Side-chain replacements in a nanobody against a cyanobacterial peptidase C-terminal domain protein

The target was the peptidase C-terminal archaeal/bacterial domain-containing protein of Oscillatoria sp. FACHB-1407, possibly one domain of the full protein: MTAEVKAQSSSEILLQETGVLETGDASLSSSGILYDEYTFEGSAGIPIRINWSSEEFPANLILLDSGYSILAIIAANGELIQEAGDSAIQNLETRPTATGASAGFSLSQPGMYRVIIAAPDAASDGQYSLSVVTETAP

The starting nanobody, numbered sequentially like the target and not by an antibody scheme, was: QVQLQESGGGLVQPGGSLRLSCAASGDVLSILSMGWYRQSPGKQRELVATIFEQGGTNHVYSVKGRFTISRENAKNAWYLQMNSLKPEDTGVYYCHAIDWSFGESWGQGTQVTVSS

The two are predicted to dock like this:
Amino acid sequence: MTAEVKAQSSSEILLQETGVLETGDASLSSSGILYDEYTFEGSAGIPIRINWSSEEFPANLILLDSGYSILAIIAANGELIQEAGDSAIQNLETRPTATGASAGFSLSQPGMYRVIIAAPDAASDGQYSLSVVTETAP
Amino acid sequence: QVQLQESGGGLVQPGGSLRLSCAASGDVLSILSMGWYRQSPGKQRELVATIFEQGGTNHVYSVKGRFTISRENAKNAWYLQMNSLKPEDTGVYYCHAIDWSFGESWGQGTQVTVSS
Repeated sequence: MTAEVKAQSSSEILLQETGVLETGDASLSSSGILYDEYTFEGSAGIPIRINWSSEEFPANLILLDSGYSILAIIAANGELIQEAGDSAIQNLETRPTATGASAGFSLSQPGMYRVIIAAPDAASDGQYSLSVVTETAP
Repeated sequence: QVQLQESGGGLVQPGGSLRLSCAASGDVLSILSMGWYRQSPGKQRELVATIFEQGGTNHVYSVKGRFTISRENAKNAWYLQMNSLKPEDTGVYYCHAIDWSFGESWGQGTQVTVSS
């Protein structure tokens, strides 16, 4: 019953970044794709929203667990490319925004999670923003 | 495009071991992630283990401590070492790759049967 007594929900910022994909700073894939990796601590059952955007390139998002198992891949236009089946994430929804995309979901397990912001091709670079927040449950 | 070919499946008794191999050809430098999936009779295909380009690995709970995914870069090959096999592990095992353009590739599958 302690959870009911503490049933005051609040939003919390788990990750807030303004980054740049550029040669020499960002990670570079074997095929020449620039990307950045971030981590956040997740809680089981707490709704999360990830927002990412760039006015300079279409930023793709990859969500992974601590062991680098891919949980979701979401394109810059909000298109869900892949979601792991019987996954560590539940109620995944995605949507486009003016210059990026947004994804909402809950995690099944607590722990460290990873977010990769990736360029869509080897010719793309630039500035982006990324946030991971908890959402108040209705 | 990446092409994948599995091998190493077969019939084994409970408690035994098998090593599955996945040979990759084509644009192998574009691979972001490799995985092994399995499909048991009457069930949907499910993830077993993954390995990320930079070497990070993960295994689902039901196989943790028994199965190990690994890779051999010199041969463009990935492996699933399966130990302490149980009848529940019976199924068709598929090698799967995702490239950095998010294209997916699947092998044809290899049968693993764990039976007395």

All structures and effects on binding were predicted by computer, and none was measured.

The first mutant carried L29D in CDR1, where the binder's leucine only grazed target S30 and S31. By the model's reckoning, it was a far stronger binder than the starting design, and it became the current lead. The backbone of D29 formed a hydrogen bond to target S30. Elsewhere, binder Y37 gained a hydrogen bond to target Q82, binder S101 gained one to the backbone of target P120, and binder Q54 settled against target Y68, although two other contacts were lost. A polar residue probably suited this serine-rich loop better than a leucine with little to bury itself against.

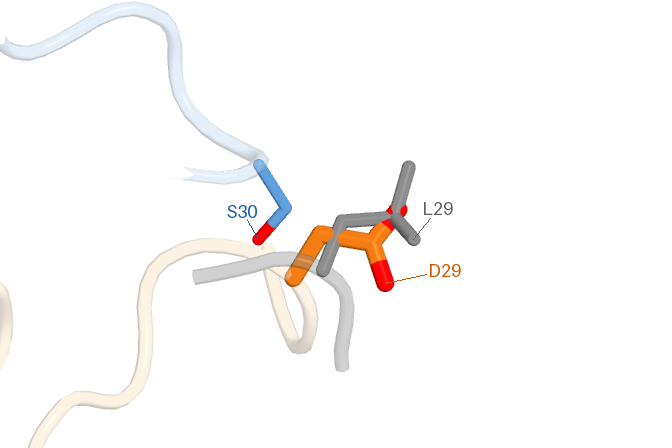
L29D is shown beside target S30, with the old side chain in gray, the new one in orange and the target's residues in blue. In every panel, a dashed line is a polar contact in that particular model; the description keeps to bonds found in a majority of the models.

The replacement S33L enlarged a CDR1 serine that lay in light contact with target I70 and Q82. The mutant's predicted binding fell short of the current lead's, and the serine was retained. Leucine did pack against both target residues, but binder F102 lost its contacts with target I62 and I74. The added bulk may have disturbed the fit of CDR3.

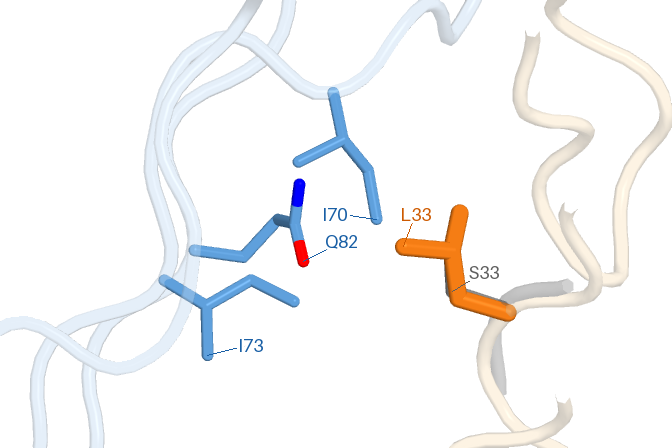
S33L is shown with target I70, I73 and Q82.

In CDR3, W100I replaced a tryptophan that spread across target S29, I33, Y35, I62 and A118. Carrying W100I, the binder was expected to attach less firmly than the current lead, and the change was dropped. Of those partners isoleucine kept only I62, and the nanobody shifted, losing the hydrogen bonds from its Y37 to target Q82 and from its T57 backbone to target S69. The broad indole ring apparently covered a surface that a small branched side chain could not span.

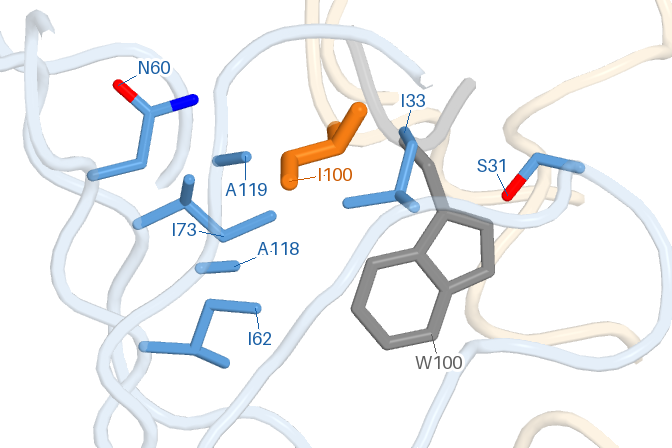
W100I is shown with nearby target residues, including I33, I62 and A118.

The double mutant S30D+Q54K altered a CDR1 serine that brushed target S31 and a CDR2 glutamine that rested on target Y68. Together the replacements seemed to help predicted binding, and this mutant became the current lead. Binder D30 packed against target S31 and formed a hydrogen bond with it, K54 preserved the contact with Y68, and the backbone hydrogen bond from binder D29 disappeared. A carboxylate is a good partner for a serine hydroxyl, and lysine can lie along an aromatic ring, but neither replacement was tested alone, so the credit could not be divided.

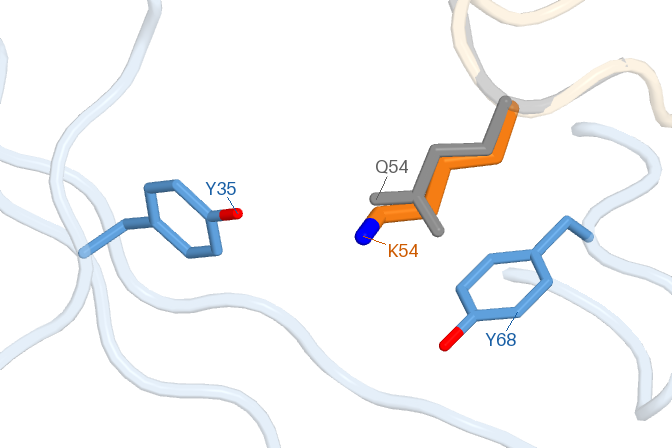
The Q54K replacement is shown with target Y35 and Y68.

S33Y+F102Y introduced two tyrosines into the binder. Its S33 had been at the edge of target I70, I73 and Q82, while its F102, in CDR3, lay against target N60, I62, I73, I74 and A75. The double mutation severely compromised predicted affinity relative to the current lead and was discarded. The model could not place the binder with confidence, so no new contacts could be read. Crowding at position 33 would agree with the S33L result, but an extra hydroxyl on the largely hydrophobic patch under position 102 might also have been costly.

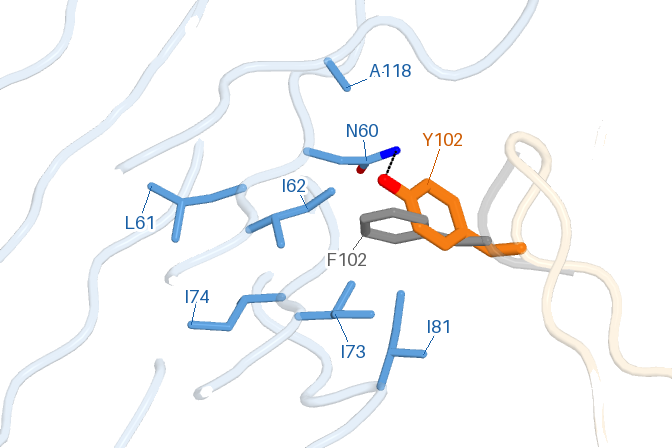
The F102Y replacement is shown with surrounding target residues, including N60, I62, I73 and I74.

S33K+W100F changed the same lightly engaged serine along with the tryptophan that covered target I33, Y35 and their neighbors. For this mutant, computed affinity declined steeply, and the current lead stood. Again no reliable binding arrangement emerged. Lysine would bring length and charge close to two target isoleucines, and phenylalanine offers less surface than tryptophan, but either or both could have been responsible.

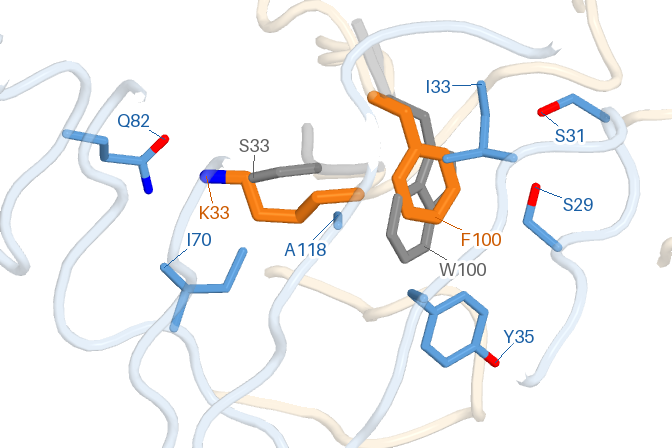
S33K+W100F is shown with target residues including I33, Y35, I70 and Q82.

I98F exchanged a CDR3 isoleucine that packed against target I81 and Q82. The model judged the mutant a far weaker binder than the current lead, and it was set aside. Its position on the target was too uncertain for contacts to explain the loss. Both side chains are hydrophobic, so the size and flat shape of the ring were the likely difficulty.

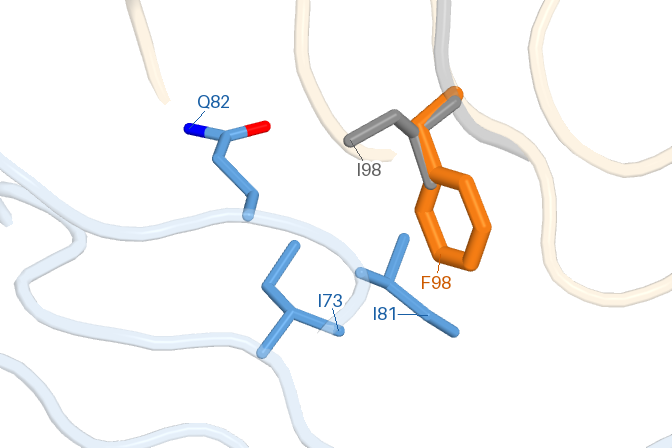
I98F is shown with target I73, I81 and Q82.

G56W placed the largest side chain at a CDR2 glycine that just reached target G67, Y68 and S69. In the prediction, the mutant greatly underperformed the current lead, so glycine stayed. Tryptophan packed on target Y68, but binder K54 lost its own contact there. The nanobody also moved, breaking the hydrogen bonds from its Y37 to target Q82 and from its T57 backbone to target S69. Glycine probably allowed a close approach that the large ring prevented.

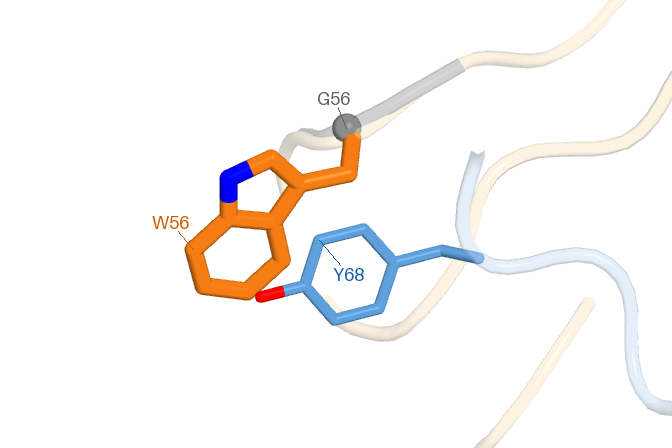
G56W is shown beside target Y68, with the old binder laid onto the new pose.

D29H returned to the CDR1 position where aspartate now made only slight contact with target S30. With histidine there, the binder was predicted to attach about as firmly as the current lead, which was kept. H29 formed a backbone hydrogen bond to target S30 with no evident benefit. Neither that bond nor a negative charge at position 29 appeared essential in this background.

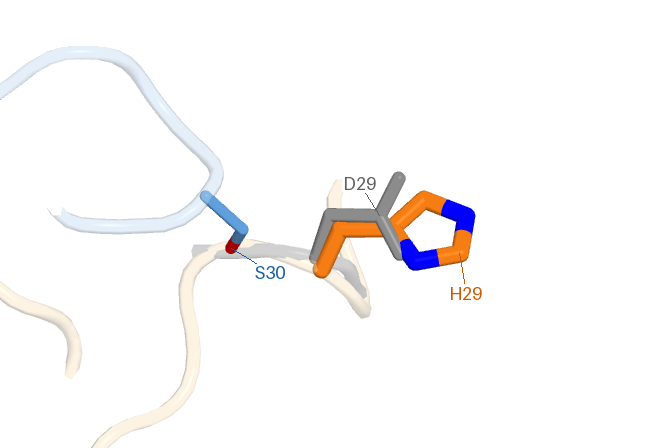
D29H is shown beside target S30.

F102L substituted an aliphatic side chain for the CDR3 ring that contacted target N60, I62, I73, I74 and A75. The replacement appeared to favor binding in the model, and the mutant became the current lead. Leucine kept target N60, I73 and A75 but no longer reached I62 or I74. A smaller, more flexible hydrophobic group may have fitted more comfortably, although the contacts alone did not account for the gain.

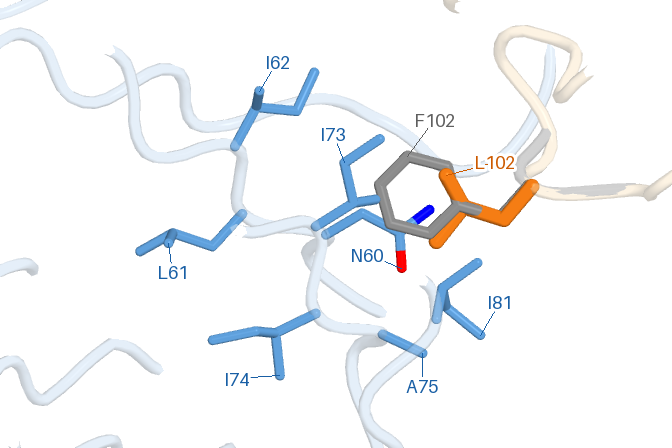
F102L is shown with target residues including N60, I62, I73, I74 and A75.

F52H altered a CDR2 phenylalanine that rested on target L64, Y68 and I70. The mutation left predicted affinity about level with the current lead's and was not adopted. Histidine retained all three partners, though framework residue L47 of the binder lost contact with target A84. A flat ring seemed sufficient here, even a smaller and more polar one.

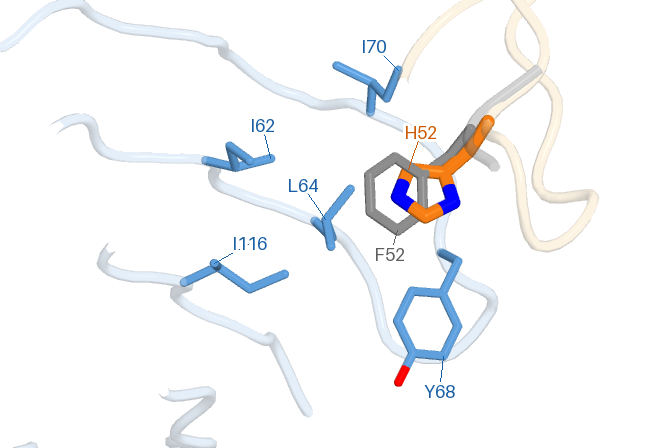
F52H is shown with target residues including L64, Y68 and I70.

D29H was then examined in the background containing L102, where binder D29 still only skimmed target S30. Computed affinity held steady, and the current lead was unchanged. This time histidine merely grazed target S30 and S31, while binder K54 gained a hydrogen bond to target Y35. The repeated result suggested that position 29 depended little on any specific contact.

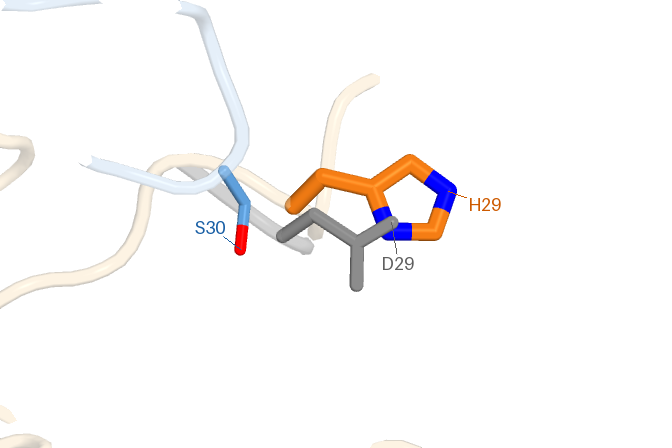
D29H in the L102 background is shown beside target S30.

D29Q put a neutral amide in place of the same aspartate at the fringe of target S30. By the model's estimate, the mutant was about as good a binder as the current lead, and aspartate remained. Glutamine was just as loosely engaged, and the hydrogen bond from binder K54 to target Y35 appeared again. With three polar residues performing alike, the early gain from L29D plausibly came from removing an exposed leucine, although histidine and glutamine were tested only with D30 already next door.

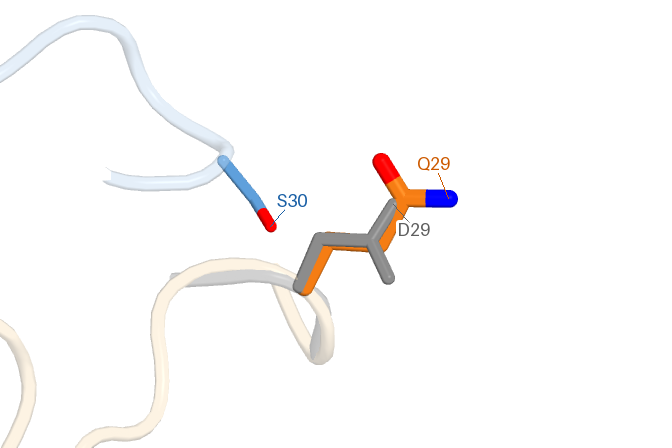
D29Q is shown beside target S30.

F52V put a short, branched side chain in place of the binder's ring lying on target L64, Y68 and I70. The mutant's modelled binding lagged far behind that of the current lead, and it was rejected. Valine still touched target Y68 and I70 but no longer reached L64. Since histidine had been tolerated, reach and ring shape probably mattered more here than hydrophobicity alone.

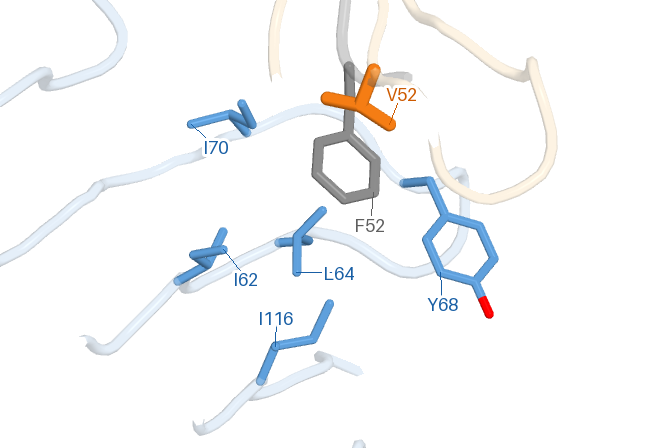
F52V is shown with target residues including L64, Y68 and I70.

T50P replaced a CDR2 threonine in marginal contact with target I70 and Q82. Carrying proline, the binder was expected to hold the target far less firmly than the current lead, and the threonine was kept. P50 packed on target Q82, and binder F52 gained a backbone hydrogen bond with target Y68. However, the binder lost the contacts of T57 with target S69, W100 with target I62 and L102 with target I73. Proline lacks an amide hydrogen and restricts the backbone, so it may have distorted the strand leading into CDR2.

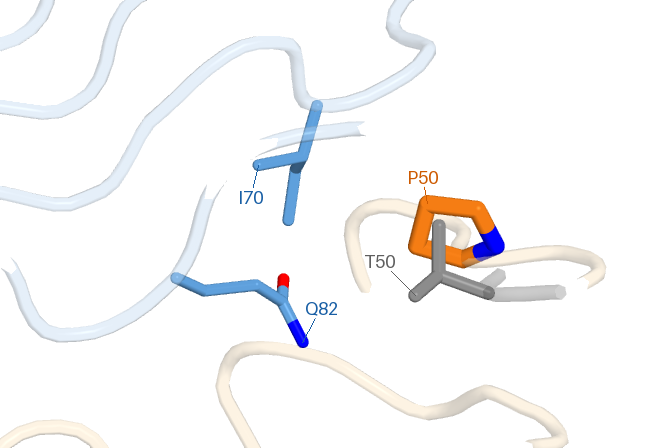
T50P is shown with target I70 and Q82.

The best design overall carried L29D+S30D+Q54K+F102L and was predicted to bind far better than the starting nanobody, with a confidently modelled interface: QVQLQESGGGLVQPGGSLRLSCAASGDVDDILSMGWYRQSPGKQRELVATIFEKGGTNHVYSVKGRFTISRENAKNAWYLQMNSLKPEDTGVYYCHAIDWSLGESWGQGTQVTVSS

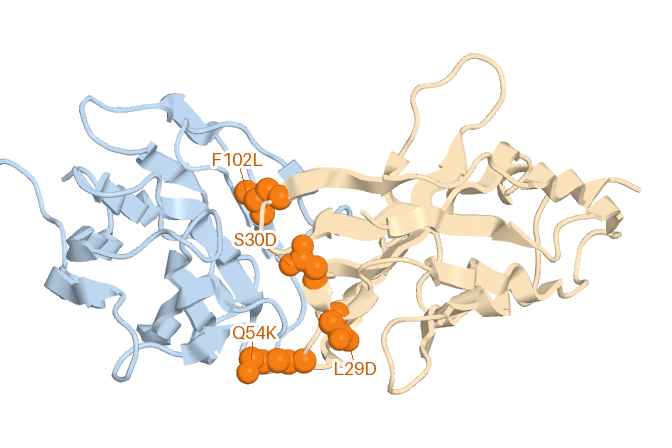
The final complex is shown with the target in pale blue, the binder in pale orange and the side chains that differ from the start as orange spheres.

For this target, the predictions favored a hydrophobic center with closely matched side chains. The binder did best with a broad tryptophan at 100 over target I33, Y35, I62 and A118, leucine at 102 against target N60, I73 and A75, and isoleucine at 98 beside target I81 and Q82. Position 52 called for a ring, phenylalanine or histidine, spanning target L64, Y68 and I70.

Around this center, the predictions favored a polar residue at binder position 29, together with the pairing of D30 beside target S31 and K54 against target Y68. Hydrogen bonds from binder S33 and Y37 to target Q82, and from the binder's T57 backbone to target S69, completed the fit along with those of N58 to target D86 and S101 to target P120. The model disfavored added bulk at binder positions 33, 56 and 98, small branched residues at 52 and 100, and proline at 50.